Designing a minibinder against 6-carboxy-5,6,7,8-tetrahydropterin synthase

We start with an 84-residue helical minibinder that lies against its target, 6-carboxy-5,6,7,8-tetrahydropterin synthase, mainly through its first helix. Nobody has measured binding here: every structure and every outcome is computed.

The target sequence: MYTVRKRLEISASHRLSLSYASKCENLHGHNWIVIVWCRSKQLNPDGMVVDFAHVKRMIQEKLDHKNLNEVLSFNPTAENIAKWICDQIPQCFKVMVQESENNIAWYEEDK

The starting binder: SLASRAELRENLAYLRRTLDFYRAQGDAEMAERAWRAFRHTRRLLNLYLRVRAAGGDDADPAVRRRLVARAEREDAAEDRRRRQ

Here is the predicted structure of the unmutated complex.
């Protein structure tokens, strides 16, 4: 089993839909850190699990410098963003989304 | 997604190679995952092209958001039919 890790930096704003009053319901921005882990039992013909440029295209180009509520179809919590990112890359099995130094979400598939 | 048509085409080409690779390896689980990503990307690109062909603005964020949501609904509907 081969495993690779890619770190991306995203500058994006979001707001959350919550069942209670919160400052998070107002549009606000973060400098997000996203880490994706991808794995494959076999390397492709180019000797890779996945091309890191492809990972960047599927994730960063959609999210970076964006209002996440305008580009995602769901309530953009760090947890929901992590799962969505994992679903974008076939080889992906684990995602970390950090919205701030102390606020980190993880999503891990059982693969 | 808000990806441009050119970005969607590049992603689609890579996902097709990924799909073909896992099919040739007989890895049904990875082939299914690659096919889902390929299908979504292809559906979204086709929706962009239809809007442009009808004289619409497929670069408008509001239009793109609606097309992303439509692509997701169509993918989900197809998945329900496949489980039948």
């Amino acid at each position: 089993m081969y495993t690779v890790r890619k770190r991306l930096e995203i500058s994006a704003s979001h707001r959350l839909s919550l069942s209670y009053a919160s400052k998070c319901e107002n549009l606000h921005g973060h400098n997000w850190i996203v880490i994706v882990w991808c794995r494959s039992k076999q390397l492709n013909p180019d000797g890779m699990v996945v091309d890191f440029a492809h990972v960047k295209r599927m994730i960063q180009e959609k999210l970076d410098h964006k209002n996440l509520n305008e580009v995602l179809s769901f309530n953009p919590t760090a947890e929901n963003i992590a799962k969505w990112i994992c679903d974008q890359i076939p080889q992906c099995f684990k995602v970390m989304v950090q919205e701030s130094e102390n606020n980190i979400a993880w999503y891990e598939e059982d693969k | 997604s808000l990806a441009s048509r050119a970005e969607l085409r590049e992603n689609l080409a890579y996902l097709r190679r990924t799909l073909d690779f896992y099919r040739a390896q007989g890895d049904a689980e990875m082939a299914e995952r690659a096919w889902r990503a390929f299908r979504h990307t292809r559906r979204l690109l086709n929706l962009y092209l239809r809007v442009r062909a009808a004289g619409g603005d497929d670069a408008d964020p509001a239009v793109r958001r609606r097309l992303v949501a439509r692509a997701e609904r169509e993918d989900a509907a197809e998945d329900r039919r496949r489980r039948q």

Along binder helix 1, E10 pairs with target R57, while N11, Y14 and L15 gather around target H54. Farther on, binder Y22 hydrogen-bonds to target S40 and Q91. Helix 2 covers target P90, and helix 3 reaches target E70 and S73. Each candidate edits the best binder so far, which we call the template.

1. We begin with L2W and L15Y, a pair the calculation disfavors. Binder W2 finds no lasting partner. Binder Y15 adds hydrogen bonds to target H54 and the Q88 backbone, but gives up leucine's contact with target M58, and binder N11 lets go of target R57 and M58. Those losses may outweigh the new bonds.

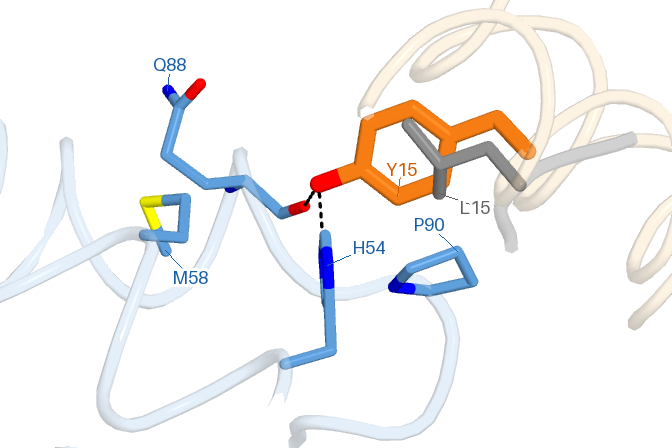
L15Y, with the old side chain gray, the new one orange, and target H54, M58, Q88 and P90 blue. Only one of the repeated predictions is pictured each time, with dashes for its possible hydrogen bonds; the text counts only contacts that most of the models share.

2. L2F with R33N is predicted to be neutral, so the template stays. Binder F2 settles against target E70, V71 and L72. Binder N33 keeps arginine's hydrogen bond to the target P90 backbone, but not its salt bridge to target E109. The binder shifts, parting its E10 from target R57; gains and losses may cancel.

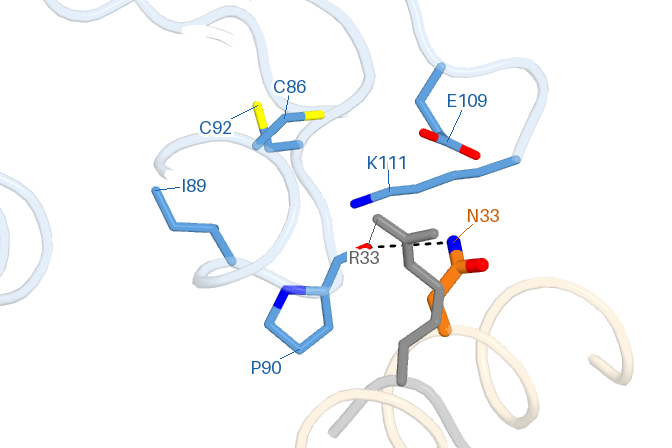
R33N beside target P90, C92, E109 and K111.

3. Together, H40F and E72K are expected to hurt. Binder position 40 makes no stable contact either way, whereas K72 loses glutamate's hydrogen bond to target S73. That is a plausible cost, though helix 1 also sheds contacts and neither edit is tested alone.

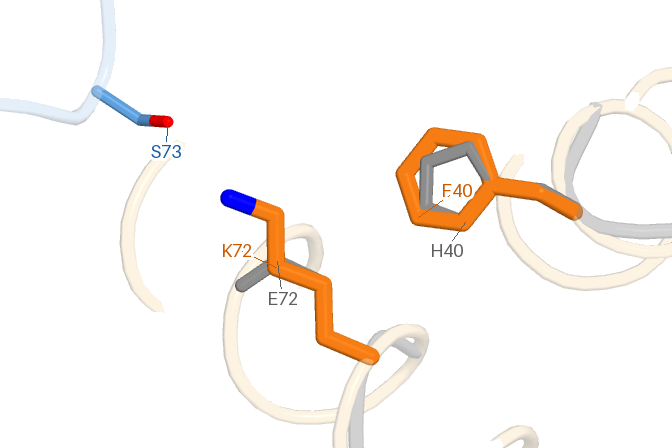
E72K and H40F with target S73, the old binder overlaid on the new pose.

4. The calculation strongly disfavors R33M with A34M. In the template, both binder residues rest on target P90, and the arginine also bonds to its backbone. The candidate cannot be placed reliably, so lost polar contacts and crowding are only guesses.

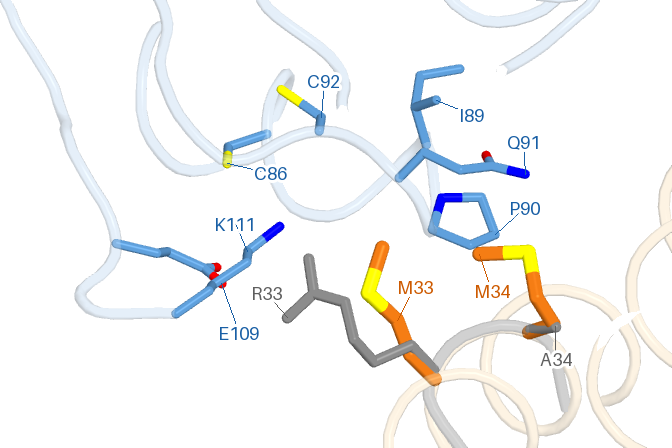
R33M and A34M overlaid on the earlier pose, near target P90, C92 and E109.

5. R33L on its own is predicted to be deleterious. Leucine still touches target P90, but its side chain cannot hydrogen-bond to the target backbone at P90 and C92 or pair with target E109. Since asparagine is tolerated in candidate 2, a hydrogen-bond donor may matter more here than a charge.

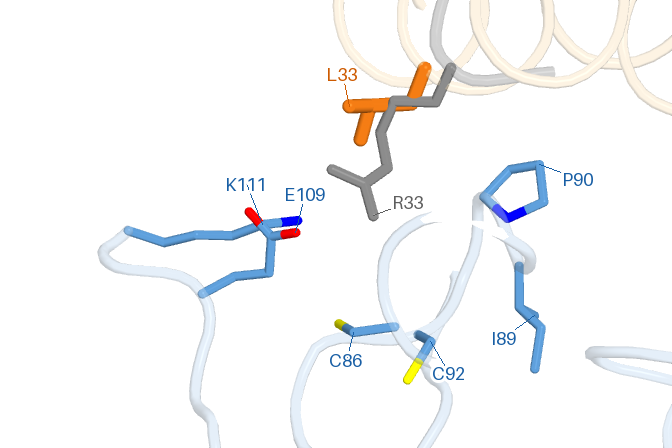
R33L with target P90, C92 and E109.

6. Next come Y14M and Y22Q, predicted to diminish binding sharply. In the template, binder Y14 lies against target V50, D51 and H54, and binder Y22 bonds to target S40 and Q91. No trustworthy arrangement emerges without these rings, and we cannot tell which is missed more.

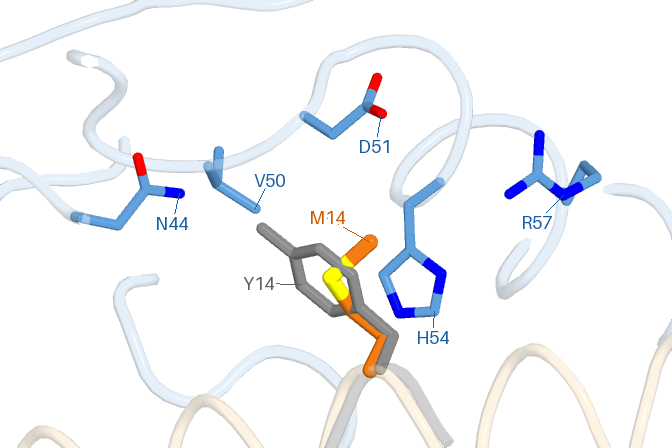
Y14M among target V50, D51 and H54.

7. A3Y is predicted to boost binding. Where alanine has no lasting contact, binder Y3 nestles among target M58, K62 and W84 and hydrogen-bonds to the M58 backbone, apparently anchoring the binder's N-terminal loop. The binder shifts: its L2 backbone bonds to target K62 and V71, and its E7 leaves the like-charged target E61 for a salt bridge with K62. This becomes the template.

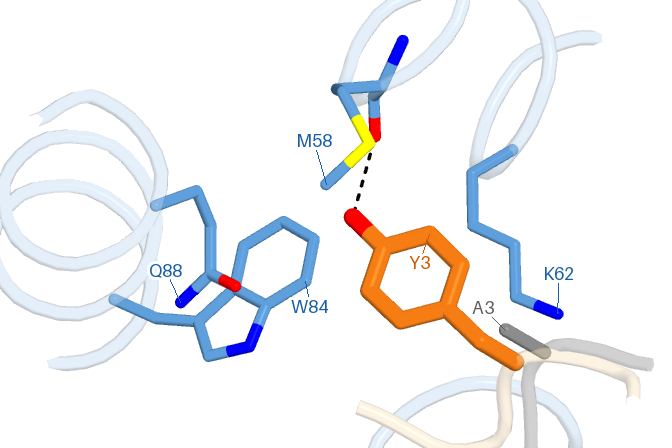
A3Y with target M58, K62 and W84, the old binder overlaid on the new pose.

8. For E10D with Y14H, the prediction is neutral, and we keep neither. The shorter binder D10 loses the salt bridge to target R57, while binder H14 leans on target H54 as tyrosine does. This suggests that the bridge is dispensable.

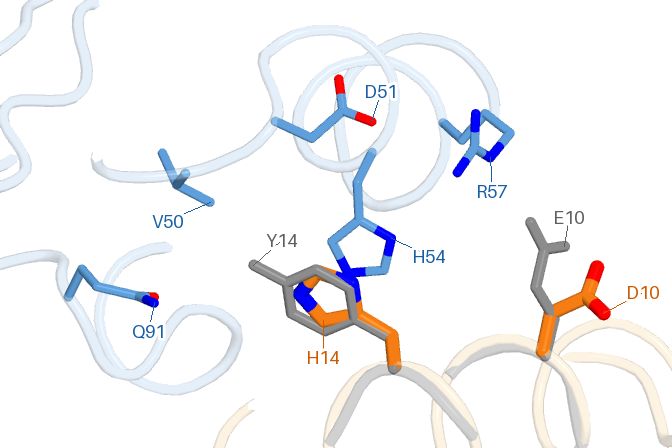
Y14H and E10D near target D51, H54 and R57.

9. The combination of A24S and A37K is favored by the calculation. Binder position 24 stays out of the interface. At binder position 37, alanine only grazes target P90, whereas lysine stretches along target D87 through P90 and bonds to the D87 backbone. Binder N11 also gains a hydrogen bond to target H54. Lysine's reach is a likely explanation, though it is not tested alone, and both edits enter the template.

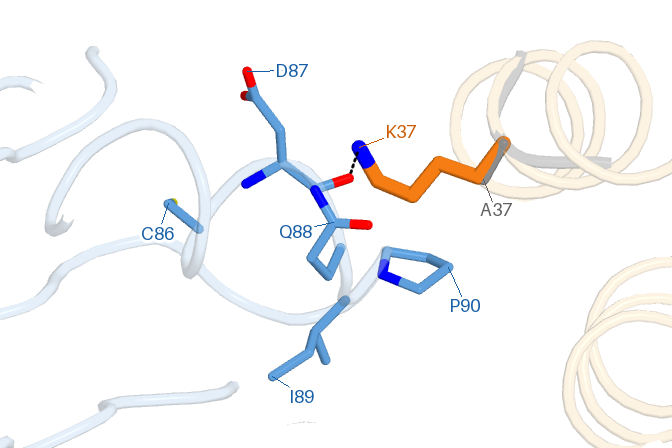
A37K alongside target D87, Q88, I89 and P90.

10. S1N and R33N together are expected to help. Binder N1 keeps serine's contact with target W84 and adds hydrogen bonds to target V71 and S73. Binder N33 retains the bond to the target P90 backbone while giving up target C92 and E109. Binder L2 and T18 gain contact with target L72 and P90, respectively. A better-secured N-terminus may contribute, but the edits are not separated, and we carry both forward.

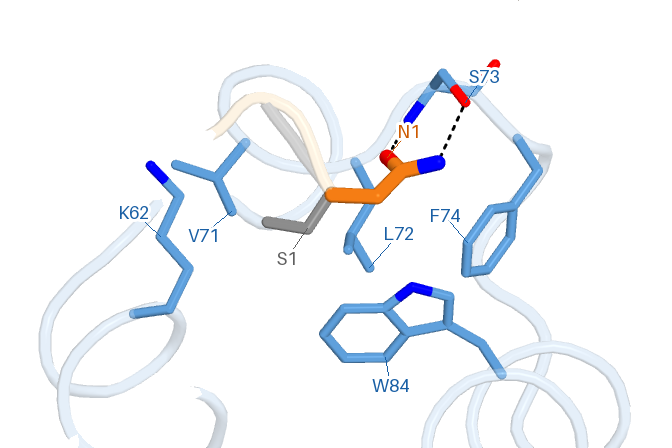
S1N next to target V71, S73 and W84.

11. Y3W is disfavored by the calculation. Tryptophan still meets target M58, K62 and W84, but the hydrogen bond to the M58 backbone disappears, and binder N11 parts from target H54. Tyrosine's hydroxyl seems to supply something that a larger ring does not.

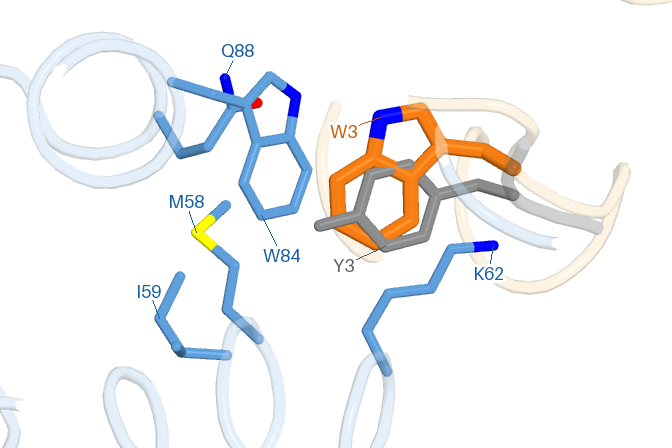
Y3W among target M58, K62 and W84.

12. With L2A and E29L, we expect binding to be badly hurt. Binder position 29 only brushes target K111 before and after. Binder A2 keeps its backbone bond to target K62, but loses the one to V71, along with leucine's packing against target V71, L72 and S73. The leucine probably holds the loop where its backbone can pair with the target's.

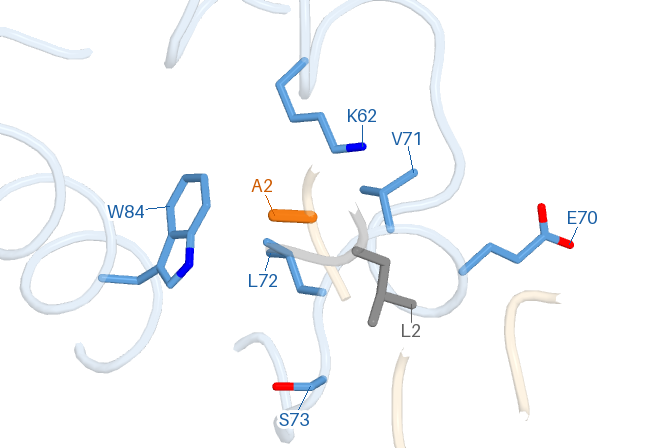
L2A facing target K62, V71, L72 and S73.

13. Y3L is predicted to be strongly deleterious. Of tyrosine's target partners, leucine retains only K62, losing M58 and W84. Binder L2 and E7 also lose their polar links to target K62. Set beside the milder setback with tryptophan, this suggests that both ring and hydroxyl count.

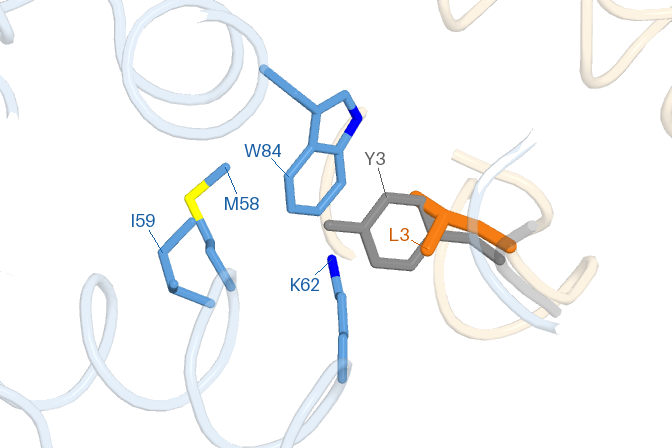
Y3L with target M58, K62 and W84.

14. K37R comes out neutral in the calculation, so lysine stays. Arginine preserves the bond to the target D87 backbone and adds one at C86, but it sits near the positive target K111, and binder T18 and M30 lose touch with target P90. Either long, basic side chain appears to suit these exposed carbonyls.

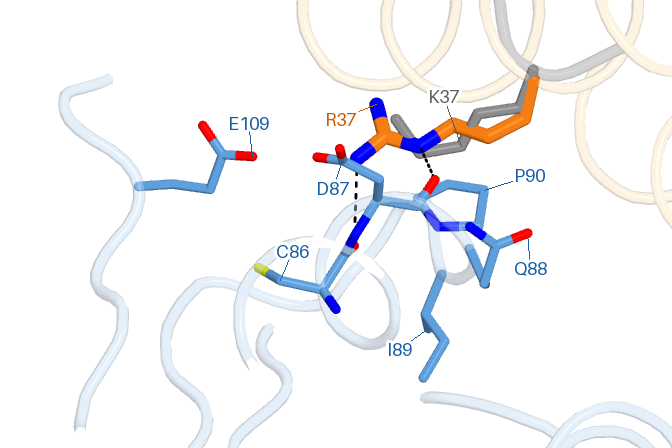
K37R beside target C86, D87, I89 and P90.

15. The charge reversal E7K is predicted to diminish binding greatly. The binder trades its salt bridge with target K62 for one with target E61. Meanwhile binder Y3 comes away from target M58, and binder N11 loses its bond to target H54. The new pairing may pull these neighbors out of position.

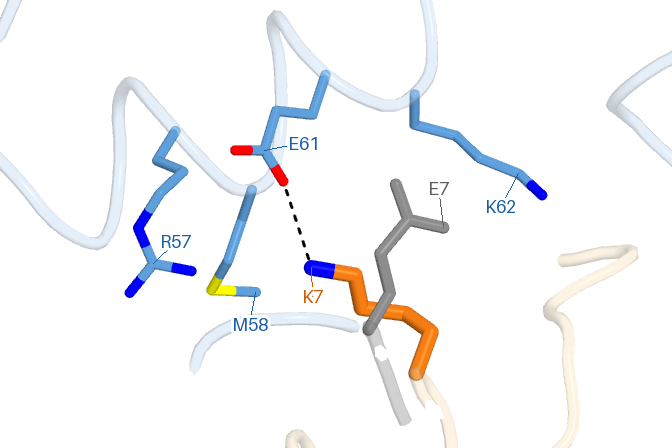
E7K near target M58, E61 and K62.

16. E10T plus Y14W is expected to neither help nor hurt, leaving the template unchanged. Binder T10 gives up the salt bridge to target R57. Binder W14 loses the bond to the target D51 backbone, but stays on target H54 and reaches V50 and P90. As in candidate 8, another ring seems acceptable here.

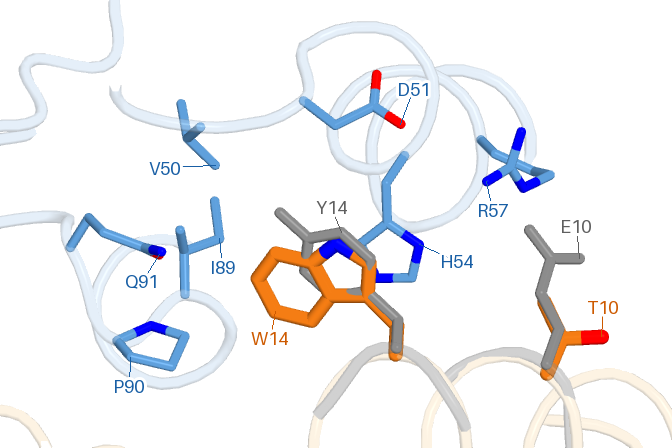
Y14W and E10T with target V50, D51, H54, R57 and P90.

17. L2A with Y3K is heavily disfavored by the calculation. Binder A2 has no stable partner, and binder K3 abandons target M58, K62 and W84 to sit near the like-charged target K66. The binder shifts, and its N1 loses hydrogen bonds to target V71 and S73. New polar contacts from helix 2 apparently cannot make up for the released loop.

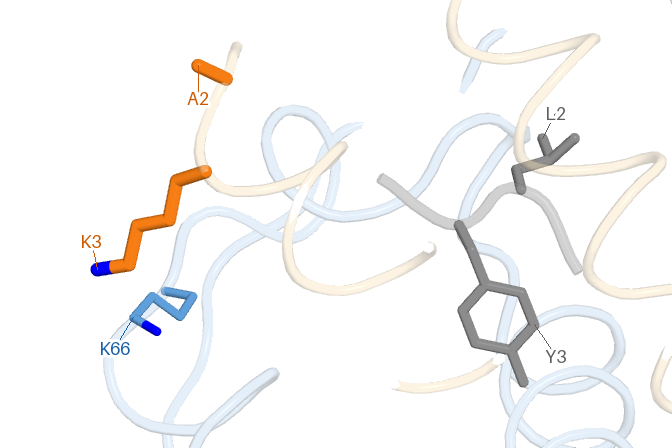
L2A and Y3K with target K66, the old binder overlaid on the new pose.

The best design overall is candidate 10, which carries S1N, A3Y, A24S, R33N and A37K. The calculation favors it far above the start and models its interface with confidence.

Its sequence: NLYSRAELRENLAYLRRTLDFYRSQGDAEMAENAWRKFRHTRRLLNLYLRVRAAGGDDADPAVRRRLVARAEREDAAEDRRRRQ

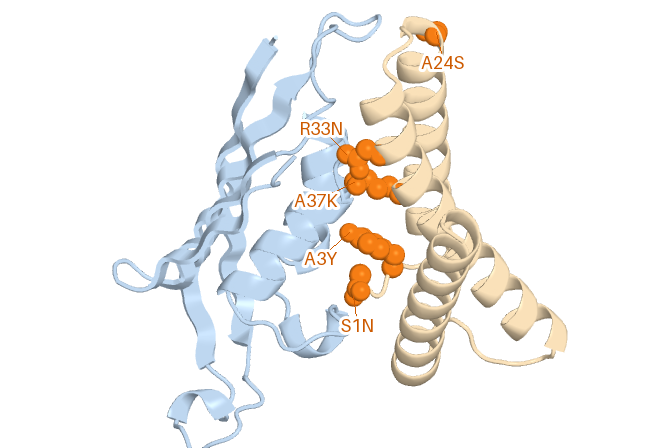
The final complex, with the target pale blue, the binder pale orange and the side chains that differ from the start as orange spheres.

So what does this target want? The predictions favor an anchored N-terminal loop on the binder: N1 bonding to target V71 and S73, a sizeable hydrophobic residue such as leucine at position 2, and tyrosine at position 3 against target M58, K62 and W84. On binder helix 1, they favor glutamate at 7 facing target K62, and support keeping a ring at 14 against target H54 and tyrosine at 22 by target S40 and Q91. Binder position 10 looks forgiving. On helix 2, they favor a hydrogen-bond donor at 33 and a long, basic residue at 37, both addressing the target backbone from D87 to P90.

The predictions argue against replacing binder Y3, reversing the charge at 7, or making 33 purely hydrophobic. Trimming binder L2 to alanine, or removing the rings at 14 and 22 together, also looks costly, although that evidence comes only from paired edits.